# Fitting a nanobody to the aromatic and charged surface of YjbR

This site on the YjbR protein from Pseudonocardiaceae mixes tryptophan and tyrosine rings with arginine, lysine and aspartate. A binder must cover the rings while leaving the neighboring charges either paired or in water.

Target sequence: MVSAEDFRDLALNLLESEEVETWGHPTFRVGDKMFAAMDGDGHRATVKATPEEQEALIAAAPQTYAVADYVGRYGWVSVDLRVADPKEIAELVREAWRRTAPKRLVDRHDAAESRSVQ

Starting nanobody: QVQLQESGGGLVQAGGSLRLSCTTSGFTDSNYVMSWFRQAPGEEREFVGEILVSSSSTRYADSVKGRFTISRDNAKNTFYLQMNSLKTEDTAVYYCARRPVLAGPSDRELLDPWGQGTQVTVSS

A model of the two together, with the target as the first chain:
């Protein structure tokens, strides 16, 4: 289970991420481009992925993951946060950010992560 | 599949008015935003304004606030851009585009494919 506040924290801990409300929905952006969002109730999230990742996630956990409404044709995935695994969602959000952020931010993130592992 | 057709462009004198239409087909039941953009020669496409389908709420770029109004015809999948008090800097090709509610105007890669646009030319 991932609360709306937990999801918000996962997204906002990524370098230069900002929360911007779009038509009443929290959206999370880097470089003014969206990589994740929540519905107004905080029960579901929409996260940027690839068509291949979307298919794999849904096949592995169809009660947790679905094709996102509208943007699902671009590989975005809808996540039921009420049943989602926190570690899996953290990875999904980090990857969404990596696909969206400018290279310099990704490089800074990778450098910091390498120091932590070592 | 969604198809967008812009129409209603033309030549108009500064201070005049023009109404553009955006006709869509291949609708889904999903909530979405219908956005208007414009592109002058040599410029990037610029956000003009948009309407949230579920509520008919609108918002506009500062450059057109008070002069442009977006509306829709619920009986037909047609959206309108009413342009009043036109200025020469409003000269552009105008496009309508459908986008997801979650996406902002900057998320242009999430828009449905662009239509051909309709030319608006404002003479002084």
């Amino acid at each position: 289970m991932v609360s709306a506040e937990d999801f918000r924290d996962l997204a906002l801990n990524l370098l230069e991420s900002e929360e911007v409300e779009t038509w009443g929905h929290p959206t999370f952006r880097v470089g003014d481009k969206m990589f994740a969002a929540m519905d107004g109730d905080g029960h579901r999230a929409t996260v940027k992925a690839t068509p291949e990742e979307q298919e794999a996630l849904i096949a592995a956990a169809p009660q947790t993951y679905a094709v996102a409404d509208y943007v699902g044709r671009y590989g975005w995935v809808s996540v039921d946060l009420r049943v989602a695994d926190p570690k899996e969602i953290a990875e999904l959000v980090r990857e969404a950010w990596r696909r969206t952020a400018p290279k310099r931010l990704v490089d800074r993130h990778d450098a910091a992560e390498s120091r932590s592992v070592q | 599949q969604v198809q967008l057709q812009e129409s209603g462009g033309g030549l108009v004198q500064a201070g005049g008015s023009l109404r553009l239409s955006c006709t869509t087909s291949g609708f889904t039941d999903s909530n979405y935003v219908m956005s208007w953009f414009r592109q002058a020669p040599g410029e990037e496409r610029e956000f003009v304004g948009e309407i949230l389908v579920s509520s008919s709420s609108t918002r506009y770029a500062d450059s057109v606030k008070g002069r442009f109004t977006i509306s829709r015809d619920n009986a037909k999948n047609t959206f309108y851009l009413q342009m009043n008090s036109l200025k020469t800097e409003d000269t552009a090709v105008y496009y309508c585009a459908r986008r997801p509610v979650l996406a902002g105007p900057s998320d242009r890669e999430l828009l449905d494919p662009w239509g051909q646009g309709t030319q608006v030319t404002v003479s002084s």

All structures and outcomes here are computed predictions, with no laboratory measurement behind them. Numbering runs sequentially along each chain, without an antibody scheme. Each variant is made from, and compared with, the baseline, meaning the best design so far.

## CDR3 and CDR1 at the edges of the site

What does Glu109Met do in CDR3?

Prediction: The replacement is expected to hurt. Glu109 only brushes target Lys33 and Tyr74, but its charge may suit the nearby lysine. The variant cannot be placed reliably, so its contacts are unknown.

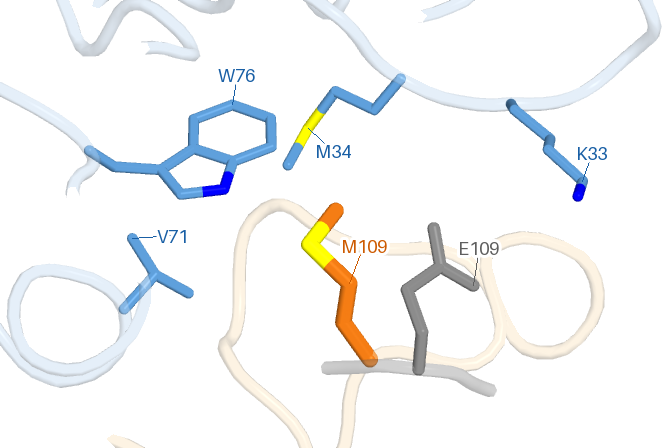
Glu109Met is overlaid on the baseline pose, with the old side chain gray, the new one orange, and target Lys33, Met34, Val71 and Trp76 blue. In every panel, a dashed line is a polar contact in that particular model; a bond that most other predictions lack is treated as absent in the text.

How does Asn31Gly fare in CDR1?

Prediction: Predicted binding is stronger, and this becomes the baseline. Both residues merely graze target Tyr70, but binder Asp29 now packs against that ring and hydrogen-bonds to it, while binder Arg98 and Asp112 let go. Binder Gln1 also gains a hydrogen bond to target Tyr74. Glycine may let the loop settle differently.

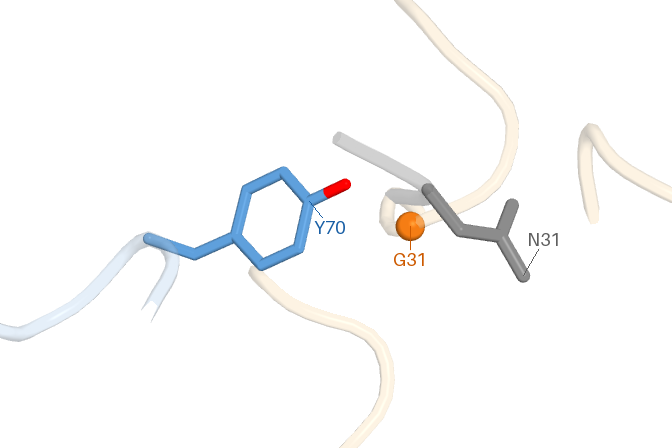
Asn31Gly is shown beside target Tyr70.

## CDR3 beside target Arg29 and Met34

What follows from Ala103Trp?

Prediction: The variant is predicted to bind far worse. Ala103 lies lightly against target Thr22, Arg29 and Met34, and with tryptophan no dependable arrangement emerges. There is probably too little room for an indole ring.

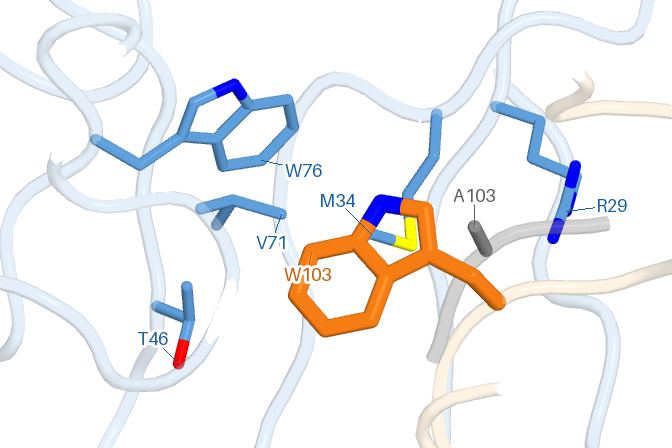
Ala103Trp appears with target Arg29, Met34, Thr46, Val71 and Trp76.

What is the effect of Asp107Gln?

Prediction: The predicted effect is strongly negative. Asp107 forms a salt bridge with target Arg29 and a hydrogen bond to the backbone of target Met34. Longer and neutral, glutamine presumably cannot reproduce this pairing, though the variant's placement is uncertain.

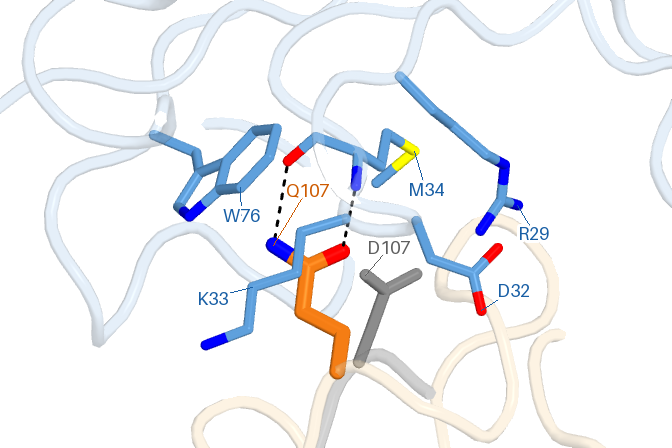
Asp107Gln is drawn with target Arg29, Asp32, Lys33, Met34 and Trp76.

## CDR2 against target Trp23

How does Leu52Val compare?

Prediction: Predicted binding is weaker. Either side chain rests on target Trp23, but binder Gln1, Val101 and Leu110 lose contact with target Tyr74, His25 and Trp76, respectively. The shorter valine may shift how the nanobody sits.

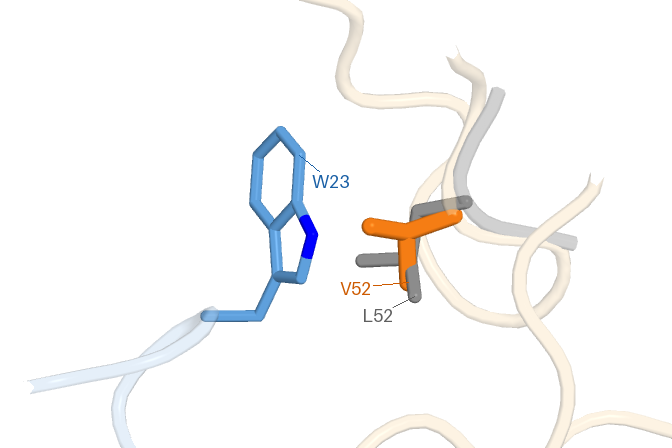
Leu52Val is shown with target Trp23.

## Along CDR3

What happens with Glu109Ala?

Prediction: This variant is predicted to bind worse. Alanine still skims target Tyr74 but gives up glutamate's faint contact with target Lys48, and binder Leu110 leaves target Trp76. Since methionine also fares worse, the negative charge probably matters.

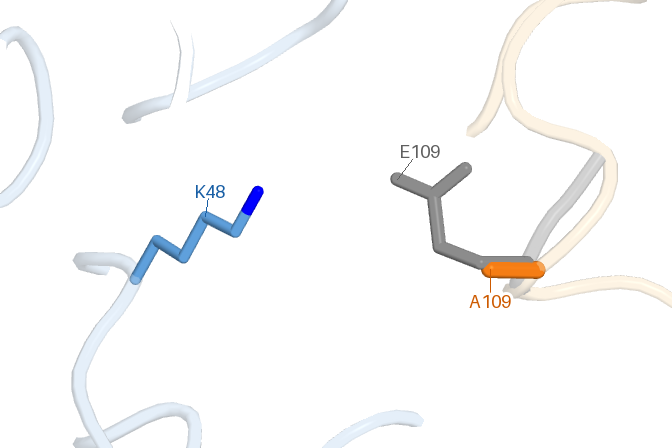
Glu109Ala appears with target Lys48.

What does Leu111Phe change?

Prediction: Modelled binding stays about the same. Both side chains scarcely reach target Tyr74. A new salt bridge from binder Glu109 to target Lys33 may offset contacts lost with target Tyr74 and Thr46.

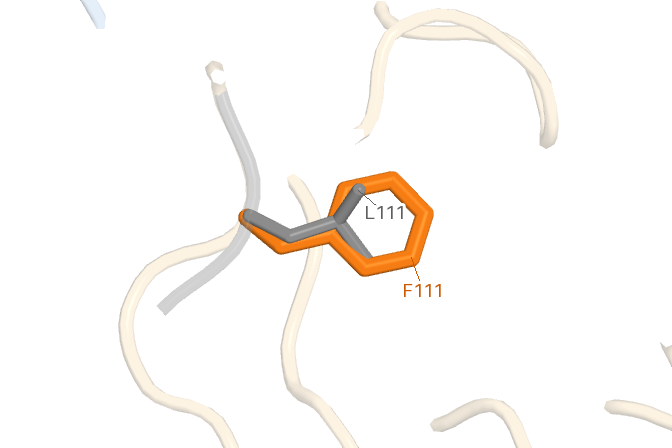
Leu111Phe is shown with no target residue close enough to draw.

How does Gly104Glu fare?

Prediction: The predicted effect is roughly neutral. Where glycine only grazes target Arg29, glutamate lies against target Arg29 and Thr22 and hydrogen-bonds to the threonine. The cost of pulling a carboxylate from water may cancel these gains.

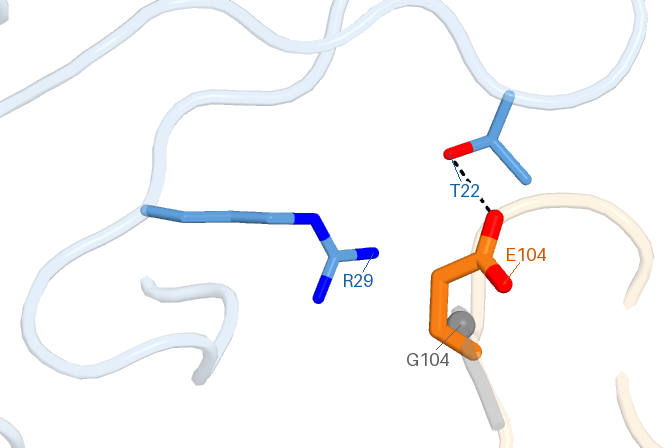
Gly104Glu is drawn with target Thr22 and Arg29.

What comes of Leu111Ala?

Prediction: The replacement is expected to help, and it joins the baseline. Leucine hardly meets target Tyr74, and alanine has no persistent target contact. Binder Glu109 gains a salt bridge with target Lys33, but it also does so with Phe111, so the contacts alone do not explain the gain.

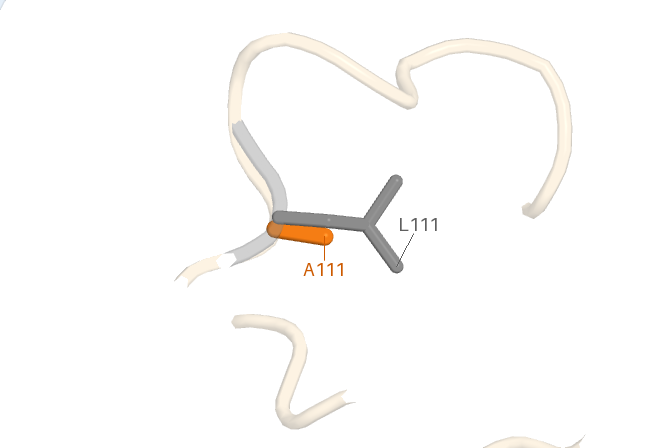
Leu111Ala appears without any target residue in drawing range.

What does the isomer swap Leu110Ile do?

Prediction: Computed binding weakens. Isoleucine keeps leucine's packing against target Val71 and Tyr74 and adds Trp76. Despite other gains, binder Val33 leaves target Trp23, and binder Ser106 loses its backbone hydrogen bond to target Lys33. Branching next to the backbone may disturb the loop.

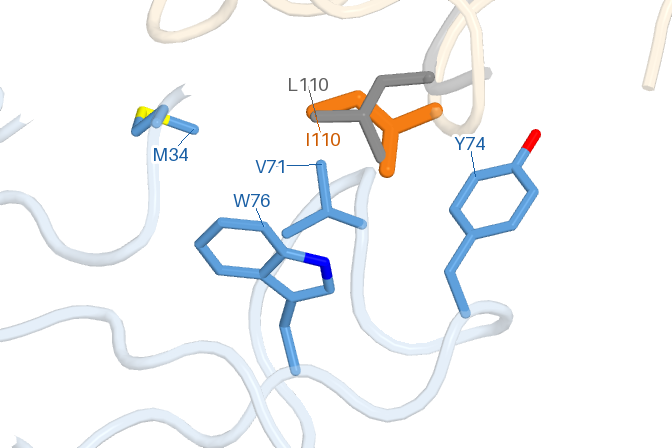
Leu110Ile is shown among target Met34, Val71, Tyr74 and Trp76.

How does Gly104Asp compare with the baseline?

Prediction: Predicted binding is much weaker. Aspartate turns a glancing contact with target Arg29 into a salt bridge, but hydrogen bonds disappear between binder Leu102's backbone and that arginine, and between binder Ser106 and target Asp32. Because glutamate is tolerated, the likely problem is where the shorter side chain holds its charge.

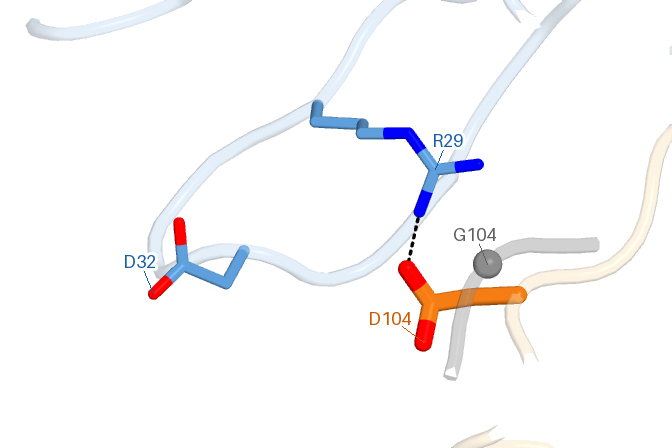
Gly104Asp appears with target Arg29 and Asp32.

What follows from Ser106Trp?

Prediction: The predicted effect is negative. Serine nestles against target Asp32 and hydrogen-bonds to it, while its backbone bonds to target Lys33. Tryptophan holds no lasting contact, suggesting that this polar spot suits a small side chain.

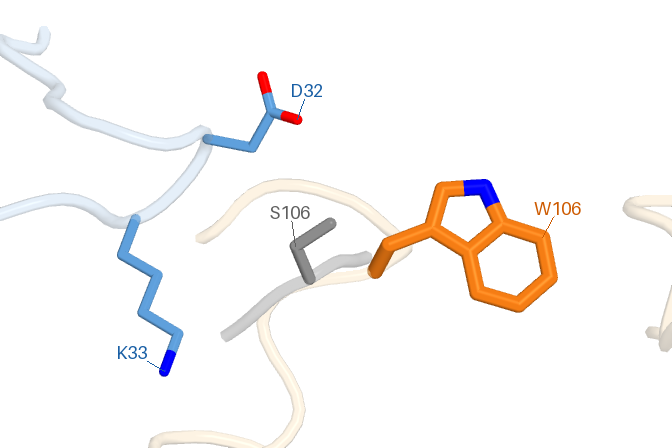
Ser106Trp is drawn with target Asp32 and Lys33.

## CDR1 beside target Tyr70

What is the effect of Gly31Leu?

Prediction: The replacement is expected to hurt badly. Leucine packs against target Tyr70, which glycine only brushes, so the contacts do not explain the loss. The loop may need a backbone shape that favors glycine.

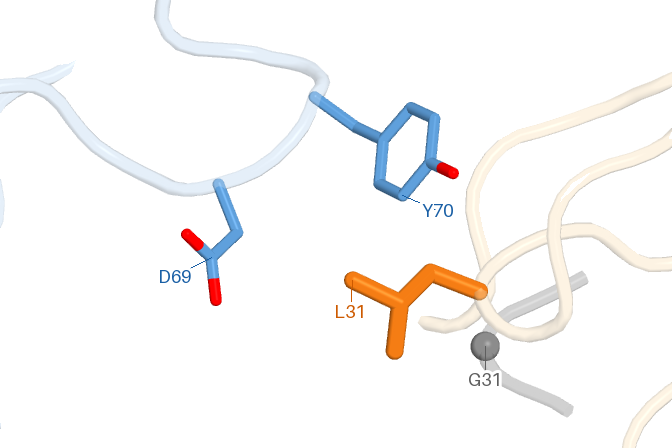
Gly31Leu is shown with target Asp69 and Tyr70.

What happens with Gly31Ala?

Prediction: This variant is predicted to bind far worse than the baseline. Alanine loses glycine's light touch on target Tyr70, and binder Asp29 yields that ring to binder Arg98, much as with Asn31. Even a methyl group seems to disfavor the arrangement that glycine allows.

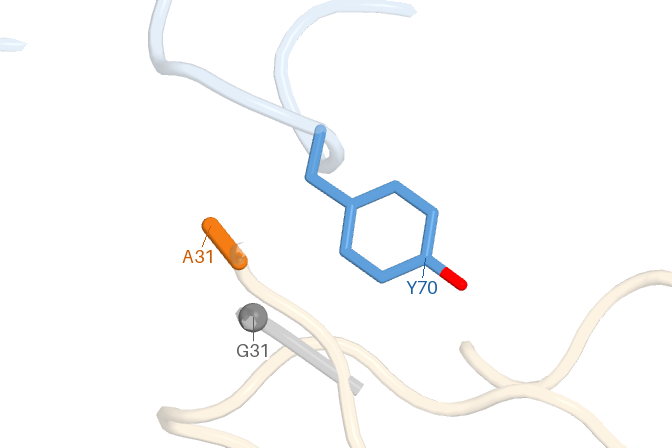
Gly31Ala appears beside target Tyr70.

## Around target Trp76 and Trp23

How does Leu110Tyr fare?

Prediction: Predicted binding is essentially unchanged, and leucine stays. Tyrosine preserves packing with target Val71 and Tyr74 and adds packing and a hydrogen bond to target Trp76. Unlike isoleucine, both tolerated residues branch farther from the backbone, which may matter more than added contact.

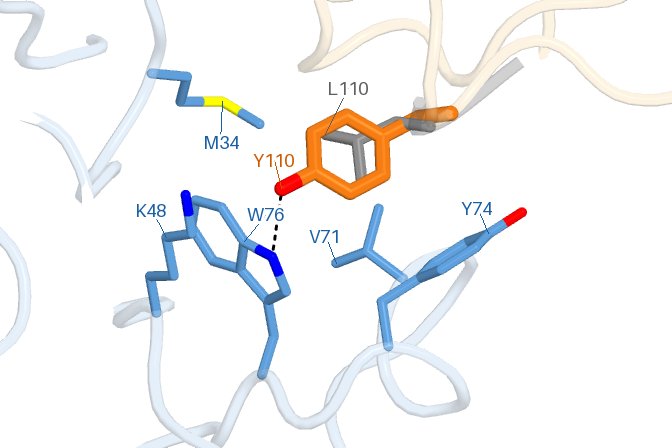
Leu110Tyr is drawn with target Met34, Lys48, Val71, Tyr74 and Trp76.

What does Val33Thr do in CDR1?

Prediction: The predicted effect is positive, making this the baseline. Threonine, similar in shape but more polar, packs against target Trp23 as valine does. Elsewhere, binder Ala111 gains a backbone hydrogen bond to target Tyr74, and binder Arg98 no longer sits close to the like-charged target Arg73. These shifts may outweigh contacts lost at target Tyr70 and Asp32 and a new approach of binder Arg108 to target Lys33.

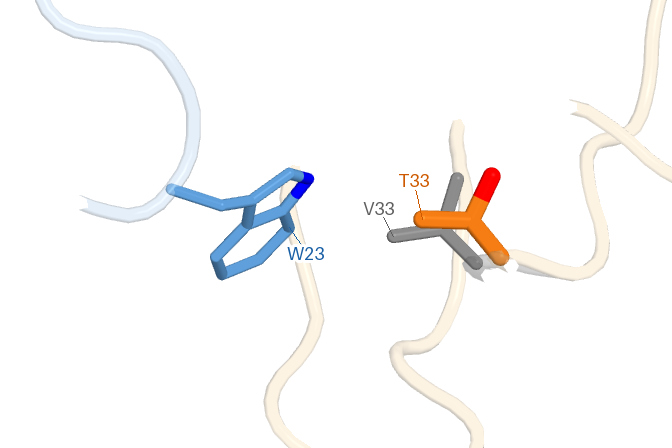
Val33Thr is shown with target Trp23.

What comes of Glu50Trp in CDR2?

Prediction: Modelled binding is weaker. Glutamate both lies against target Trp23 and hydrogen-bonds to it, whereas tryptophan keeps only the packing. The target's indole NH probably benefits from an acceptor here.

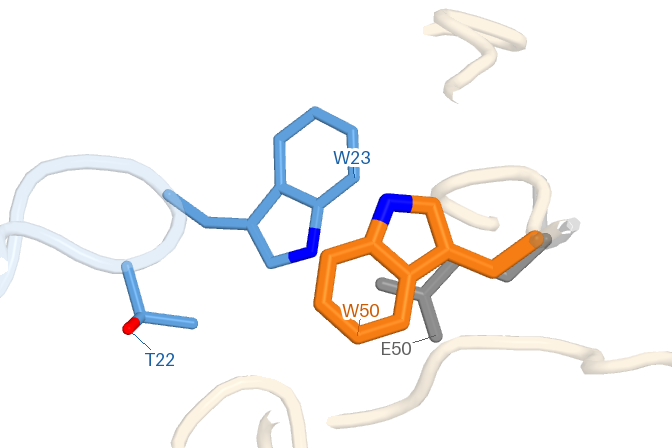
Glu50Trp appears with target Thr22 and Trp23.

## The whole interface

The best design overall carries Asn31Gly + Val33Thr + Leu111Ala. It is predicted to bind far better than the start, and its interface is modelled with confidence.

Final nanobody: QVQLQESGGGLVQAGGSLRLSCTTSGFTDSGYTMSWFRQAPGEEREFVGEILVSSSSTRYADSVKGRFTISRDNAKNTFYLQMNSLKTEDTAVYYCARRPVLAGPSDRELADPWGQGTQVTVSS

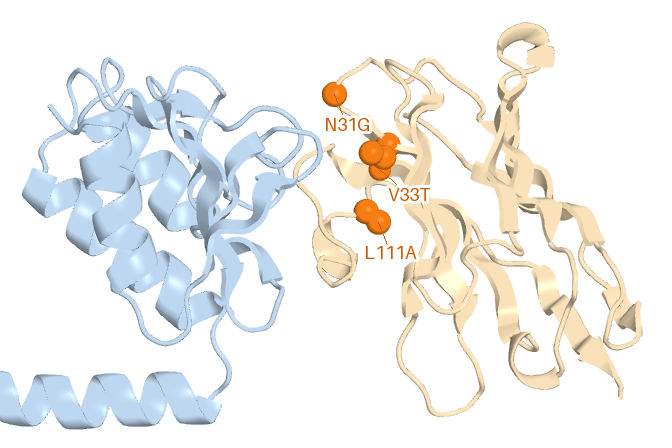
The final complex shows the target in pale blue and the binder in pale orange, with side chains that differ from the start as orange spheres.

The predictions favor a binder that surrounds target Trp23 with Thr33, Leu52, Ser57, Arg59 and a hydrogen-bond acceptor, Glu50. Binder Asp29 and Tyr32 cover target Tyr70, with glycine preferred at binder position 31.

In CDR3, Leu102 supplies hydrophobic packing against target His25, Met34 and Ala37, and Leu110 against target Val71, Tyr74 and Trp76, where tyrosine also serves. Acidic Asp107 and Glu109 pair with target Arg29 and Lys33, respectively. Small side chains are favored at binder positions 103, 106 and 111.

On the binder, the predictions argue against tryptophan at 50, 103 or 106, neutral residues at 107 or 109, valine at 52, isoleucine at 110 and aspartate at 104. They favor preserving loop fit and polar pairings over simply adding contacts.